# Designing a minibinder against dihydroneopterin aldolase

The target is a bacterial 7,8-dihydroneopterin aldolase, an enzyme of folate biosynthesis. The binding site spans helices and adjoining loops, and mixes charged and hydrophobic side chains.

Target sequence: MKGTILLEGLEIECIVGIHPHERSEPQKLFVDVELDRDFDAAQATEDVEHTVDYVDLAQALTDLAVRGRFRLIETFAERAAEMIIETFRADRVGLEVKKPAAVPRARWAAVKVERFA

Starting binder, 93 residues: QKRKEYTRAQRRARIKLVLGAFLVNRFLKAGETKEAAEELREMRKLAKEQGLEGQIEVVTIIAENADKIEENPDVFSLYMSALRDGDPSALLQ

The predicted pose of the binder on its target:
């Protein structure tokens, strides 16, 4: 059975952006992740070893963002999707990255990316 | 005959190794050579601690070929697959 695993609202504090003040002051990003994969092995065994560990996923995304100090959220999102495909054996990954306070009077600017295995 | 499955600690190490390779690529593109070298040392240390012998060898090959990996996404993808699987033989040709 195919299904989608969701990690929503992951909050990451990191250096991101191109402006000089953005290179020295951390900002908050909010990340939503969708992973499409086959649930058959996890269903058959009820064993976490056969599914995605949400903690590992969140930590990998956080470490990439924090240590990568990306200039563009588009670049972070693309690299994150690539990393997830390589690491977590997903058939498809969807990512949305929200950057709050990026535009006056807008709650956030965001990018969505999709990657297939 | 299939090889023994990875332990939980080894699976977590594999995640960190793949992440590390993405960080190395990012640091090199930004001209941050010291940061890339430090990450590669930490990756090798982690692979050794977890007994991931194939991954130790792949990390060494990555360190020796960082310029090629930086410039070519097909090469980068090949190295990531080799690192995930601990299979350096795919990189020797």
């Amino acid at each position: 059975m195919k299904g989608t695993i969701l990690l929503e609202g992951l909050e990451i504090e990191c250096i991101v952006g191109i402006h000089p003040h953005e290179r020295s002051e951390p900002q908050k990003l909010f990340v939503d992740v969708e992973l499409d994969r086959d649930f058959d092995a996890a269903q058959a065994t009820e064993d976490v070893e056969h599914t995605v560990d949400y903690v590992d996923l969140a930590q990998a995304l956080t470490d990439l963002a924090v240590r990568g100090r990306f200039r563009l959220i588009e670049t972070f999102a693309e690299r994150a999707a690539e990393m997830i495909i390589e690491t977590f054996r997903a058939d498809r990954v969807g990512l949305e990255v929200k950057k709050p306070a990026a535009v006056p009077r807008a709650r956030w600017a965001a990018v969505k990316v999709e990657r297939f295995a | 005959q299939k090889r023994k499955e990875y332990t939980r600690a080894q699976r977590r190490a594999r995640i960190k190794l793949v992440l590390g390779a993405f960080l190395v690529n990012r640091f090199l593109k930004a001209g941050e050579t010291k940061e890339a070298a430090e990450e590669l040392r930490e990756m090798r240390k982690l692979a050794k601690e977890q007994g991931l012998e194939g991954q130790i060898e792949v990390v060494t090959i990555i360190a020796e070929n960082a310029d090629k990996i930086e410039e070519n996404p097909d090469v980068f993808s090949l190295y990531m697959s080799a690192l995930r699987d601990g299979d350096p033989s795919a990189l020797l040709q």

All structures and binding effects here are computed predictions, not experimental findings. Each candidate makes replacements in the binder and is compared with the baseline, the best design up to that point.

## 1. R12K/F22H

In binder helix 1, R12 forms salt bridges with target D53 and D56, and F22 packs against target E82 and M83. The R12K/F22H variant is predicted to bring neither gain nor loss in binding, so the baseline stays. K12 keeps the D56 bridge, while H22 rests on M83 and hydrogen-bonds to target R79 and E86. These bonds may offset the lost contacts.

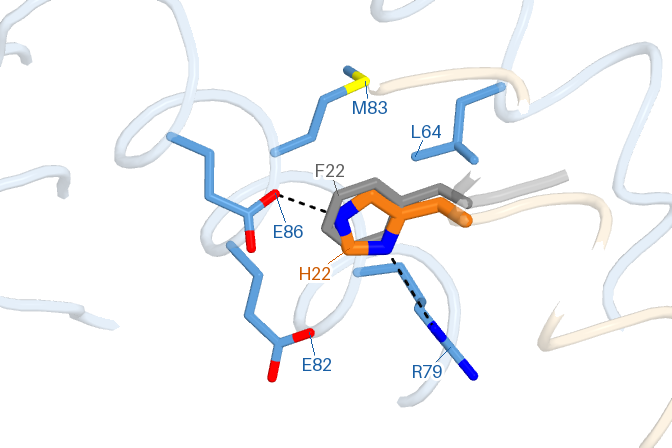
F22H near target R79, E82, M83 and E86, with the old side chain gray, the new one orange and target residues blue. Each close-up shows one of several predicted models, with close polar atoms joined by dashes; the description keeps to bonds found in a majority of the models.

## 2. A90R

A90, in binder helix 5, has no lasting target contact. A90R yields a binder expected to grip just as firmly as the baseline, and is set aside. The arginine finds no partner on the target either.

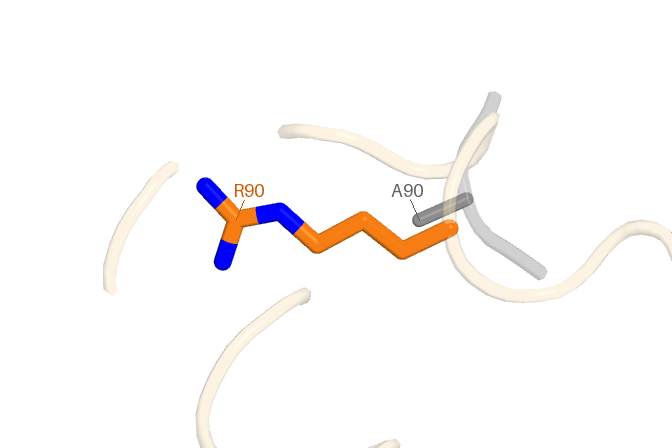
A90R, with no target residue close enough to draw.

## 3. R11E/R12E/S81A/R84P

Binder R11 pairs with target E49, and R12 with target D53 and D56. In helix 4, S81 grazes target E86 and R84 forms a salt bridge with it. No effect on affinity is expected, and the baseline stands. E11 only brushes target R89, and the other new residues make no stable contact. The lost bridges seem dispensable, perhaps because water competes for exposed charges, though new contacts from binder R14 and V18 may compensate.

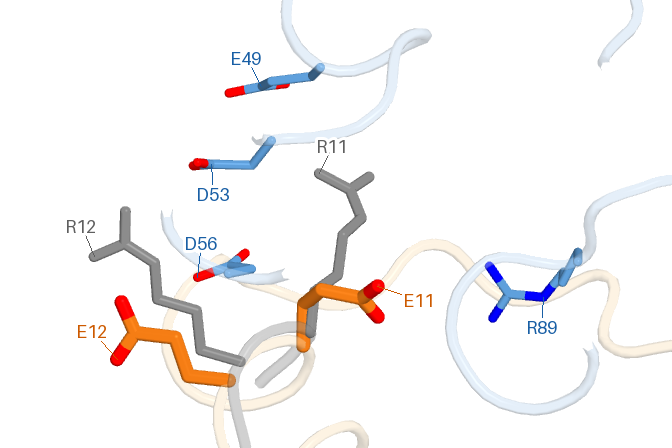
R11E and R12E near target E49, D53, D56 and R89.

## 4. N25Q/R26Y/K29A/M80I

In binder helix 1, N25 has no regular partner, R26 lies on target F70 and hydrogen-bonds to the backbone of G68 and R69, and K29 sits near the like-charged target R79. M80, in helix 4, packs against target E86. With these replacements the modelled complex seems more tightly bound, and it becomes the baseline.

Y26 packs against target G68, F70, T75 and R79. Q25 and A29 graze R79, and I80 stays on E86. An aromatic ring on this patch and less positive charge near R79 could both help, but no replacement can be credited alone.

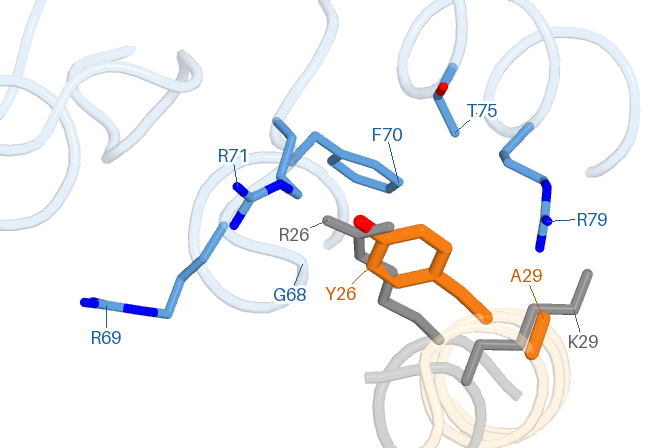
R26Y and K29A near target G68, F70, T75 and R79.

## 5. V75L

V75, in binder helix 4, makes no lasting contact with the target. The predicted affinity with V75L equals the baseline's, and valine stays. Leucine also remains off the interface, and a new bridge from binder R14 to target E49 brings no evident benefit.

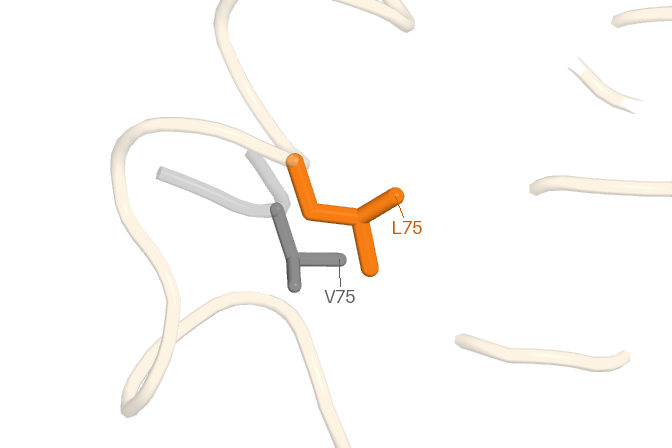
V75L, with no target residue within drawing range.

## 6. E5K

E5 lies in the binder's N-terminal loop, without a stable target partner. Predicted affinity after E5K is unchanged, as is the baseline. The lysine only skims target D47, probably too lightly for the opposite charges to matter.

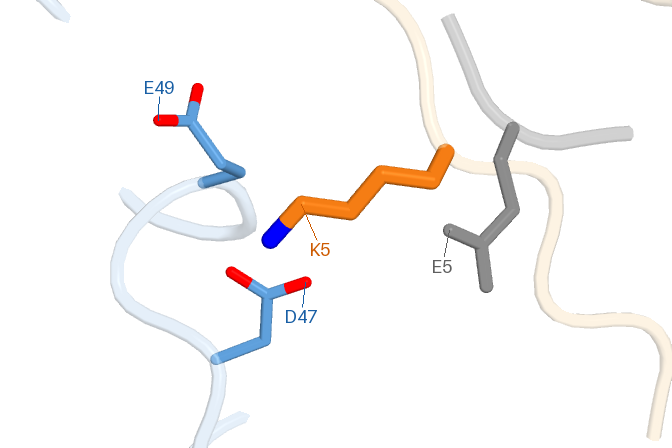
E5K near target D47 and E49.

## 7. R3Q/Y26W/E42Y/R84D

Binder R3 (loop) and E42 (helix 2) have no regular target partners. Y26 covers target G68, F70, T75 and R79, while R84 bonds to target E86 and lies near R89. This variant is predicted to bind far worse and is dropped.

The binder shifts on the target. W26 leaves F70 and T75 to lie against L64 and R79, Y42 meets target R67, and Q3 and D84 make no stable contact. Binder L19 loses target M83, and I80 loses E86. The bulky tryptophan or the acid at 84 could be responsible, but the effects cannot be separated.

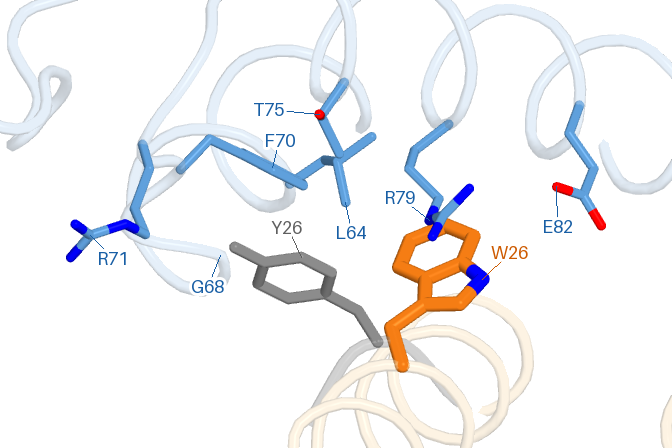
Y26W near target L64, F70, T75 and R79.

## 8. L23Q

L23, in binder helix 1, packs against target L64 and R67. L23Q yields a binder predicted to grip far less firmly, so leucine stays. No reliable bound arrangement emerges, which leaves the new contacts unknown. A polar amide is probably a poor substitute for leucine against L64 and the hydrocarbon stem of R67.

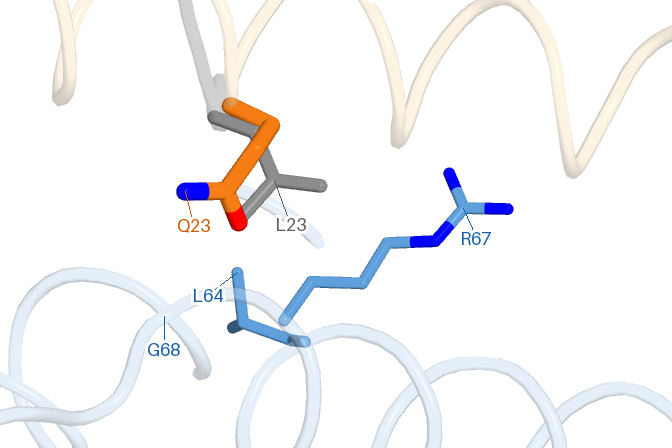
L23Q near target L64, R67 and G68.

## 9. E39Y

E39, in binder helix 2, forms a salt bridge with target R67. The predicted effect of E39Y on affinity is strongly detrimental, and it is rejected. Tyrosine packs against R67 but cannot balance its charge, and binder Y26 loses target T75. Unlike the bridges removed in candidate 3, this one appears important, perhaps because it holds R67 beside binder L23.

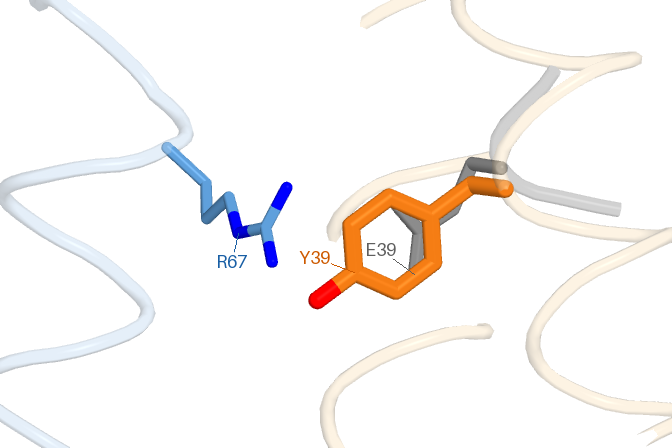
E39Y beside target R67.

## 10. A30M/G54A

Neither A30 in binder helix 1 nor G54 in helix 3 has a lasting target contact. With A30M/G54A, the complex is predicted to be more tightly bound, and both enter the baseline. M30 only brushes target R71 and A54 stays off the interface, so the contacts do not explain the gain. Alanine favors helices more than glycine does and might stabilize the binder.

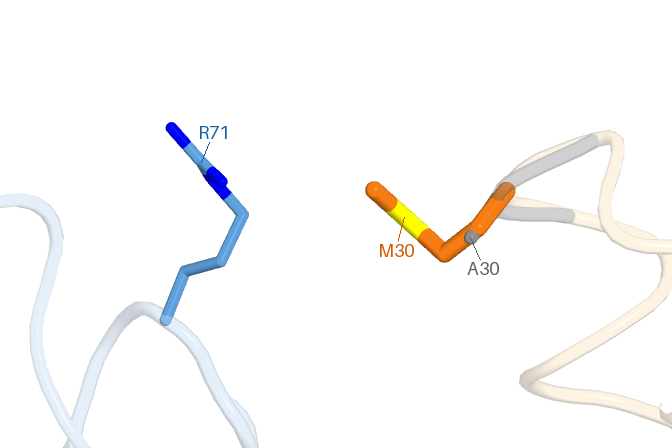
A30M beside target R71.

## 11. R3I/R12Q

Binder R3 has no regular partner, and R12 forms a salt bridge with target D56. The computed affinity with R3I/R12Q matches that of the baseline, which is retained. I3 remains free and Q12 just grazes D56, while binder Q25 gains a hydrogen bond to target R79. The charge at 12 again looks optional.

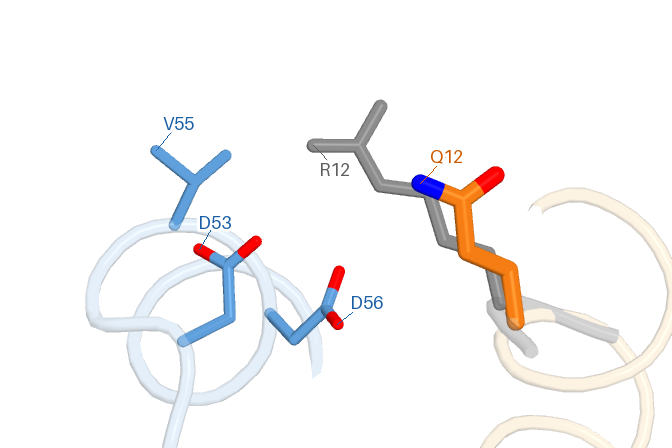
R12Q near target D53, V55 and D56.

## 12. I61L

I61, in binder helix 3, makes no stable target contact. Expected affinity after I61L is unchanged, so isoleucine stays. The similar leucine is also off the interface and presumably does the same job in the fold.

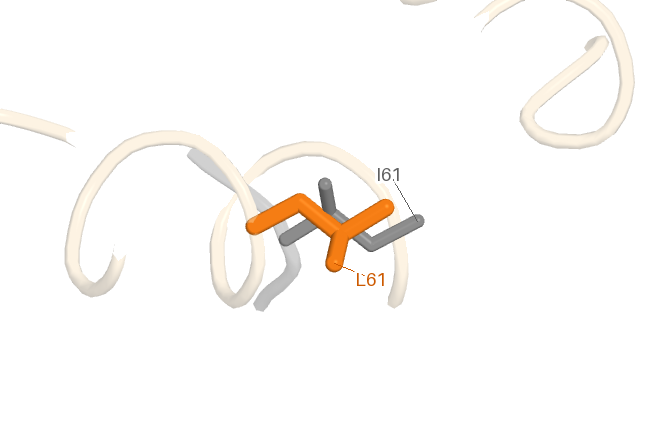
I61L, with no target residue near enough to show.

## 13. F22W

Binder F22 packs against target E82, M83 and E86. The F22W variant is predicted to bind much worse and is discarded. Tryptophan keeps E82 and M83 but not E86, while binder L19 loses M83 and Y26 loses target T75. Since histidine was tolerated alongside R12K, size is the likely problem: the double ring may disturb its neighbors' packing.

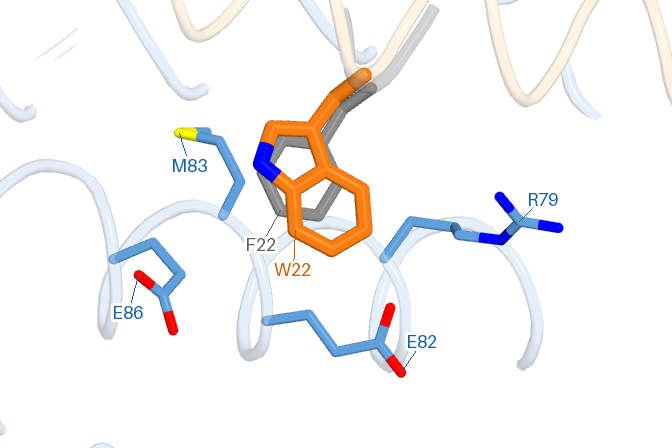
F22W near target R79, E82, M83 and E86.

## 14. E39Y

This replacement recurs on the baseline carrying A30M/G54A, where binder E39 still pairs with target R67. It yields a binder predicted to grip less firmly, and glutamate stays. Y39 again packs against R67, but binder E42 now forms a bridge to that arginine. This may explain why the loss is milder than in candidate 9.

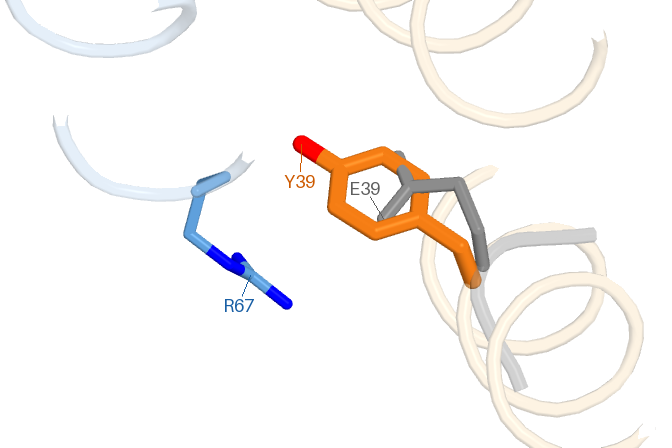
E39Y next to target R67.

## 15. R11L/L23F

Binder R11 now only skims target V48 and E49, while L23 packs against target L64 and R67. The predicted effect on affinity is strongly detrimental, and the baseline holds. L11 packs against V48 and E49, and F23 adds target G68 to leucine's contacts. However, binder L19 loses target M83 and Y26 loses T75, as with F22W. Crowding by F23 is plausible, though R11L may contribute.

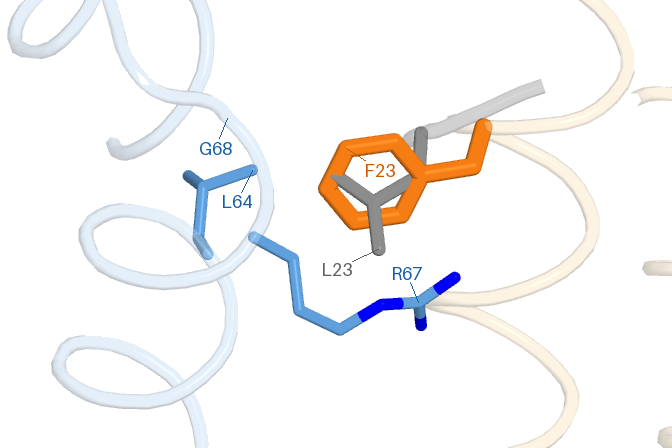
L23F near target L64, R67 and G68.

## 16. L19P/F22Y/Y26F/I80V

In binder helix 1, L19 touches target D63, L64 and M83, F22 touches E82, M83 and E86, and Y26 touches F70, T75 and R79. Binder I80 rests on E86. With these replacements the modelled complex seems far more loosely bound, and none is kept.

P19 touches target A60 and M83 but gives up D63 and L64. Y22 loses E86, while F26 and V80 keep their predecessors' contacts. Proline, which breaks helical hydrogen bonding, is the leading suspect, although it is not tested alone.

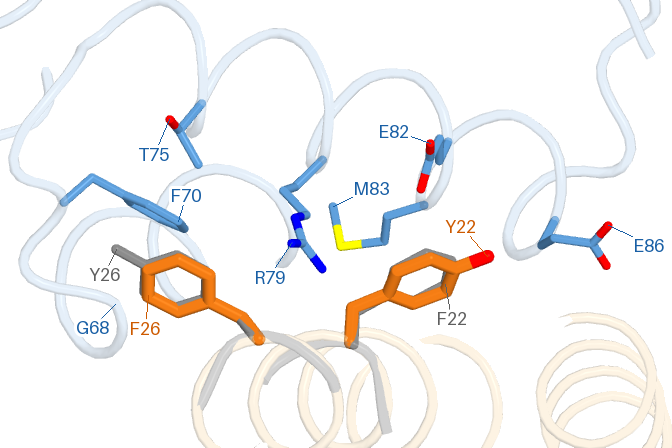
Y26F and F22Y near target F70, T75, R79, E82, M83 and E86.

## 17. R3S/Y6S/R12T/R14I

Binder loop residues R3 and Y6 have no regular partners. R12 pairs with target D56, and R14 pairs with target E49 while lying near the like-charged R89. The predicted affinity equals that of the baseline, which stays. T12 grazes D56, and the other new residues make no lasting contact. This end of the binder seems tolerant, although a new bridge from binder R8 to target D53 may offset the losses.

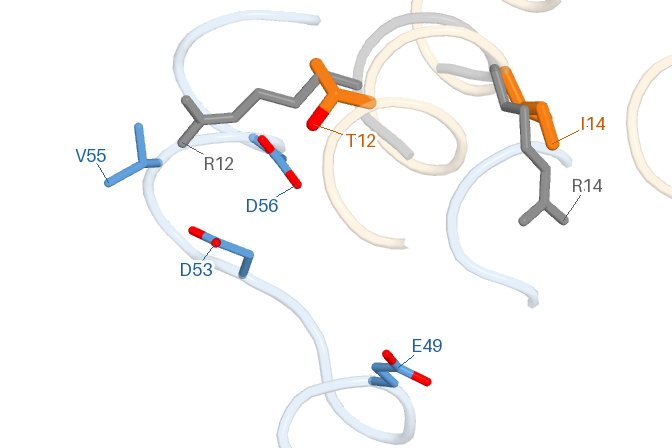
R12T and R14I near target E49, D53 and D56.

## 18. L19V

L19, in binder helix 1, packs against target D63, L64 and M83. Predicted affinity after L19V is improved, and the replacement is kept. Valine retains those contacts and adds target A60. Binder K16 gains a salt bridge to D63, Q25 a hydrogen bond to target R79, and F27 packing against target G68. The shorter side chain probably lets the helix settle closer while, unlike proline, preserving its backbone hydrogen bonds.

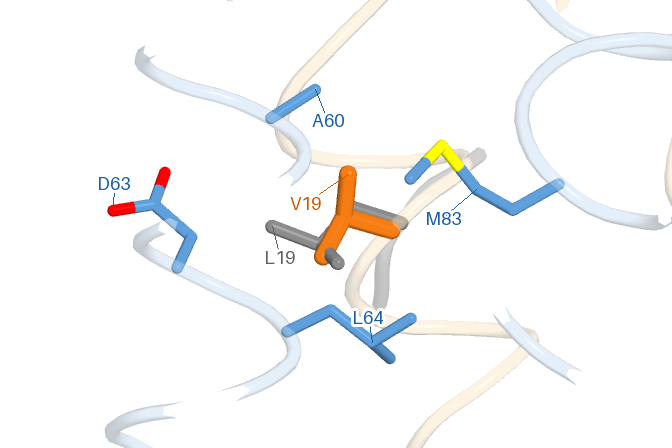
L19V near target A60, D63, L64 and M83.

## What the predictions favor

The best design combines N25Q/R26Y/K29A/M80I, A30M/G54A and L19V. It is predicted to bind far better than the starting design, with a confidently modelled interface.

Final binder: QKRKEYTRAQRRARIKLVVGAFLVQYFLAMGETKEAAEELREMRKLAKEQGLEAQIEVVTIIAENADKIEENPDVFSLYISALRDGDPSALLQ

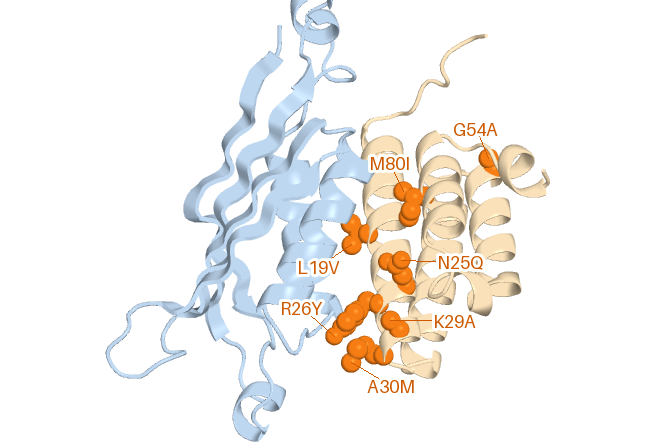
The final complex, with the target pale blue, the binder pale orange and side chains that differ from the start as orange spheres.

Binder helix 1 carries most of the interface, and the predictions favor close fit over bulk. They prefer valine at 19 against target A60, L64 and M83, a single ring such as phenylalanine at 22 on M83, and leucine at 23 against L64 and R67. Tyrosine at 26 appears to suit target F70, T75 and R79, though it is only introduced with other replacements. Binder I15 packs against target T87 and F88 but is never varied.

Among charges, the clearest preference is for glutamate at binder 39, facing target R67. Little positive charge opposite target R79 may also help, whereas the arginines at 11, 12 and 14 appear replaceable.

The models argue against tryptophan at 22, glutamine at 23 and tyrosine at 39. Proline at 19, phenylalanine at 23 and tryptophan at 26 are also suspect, on the weaker evidence of combined replacements.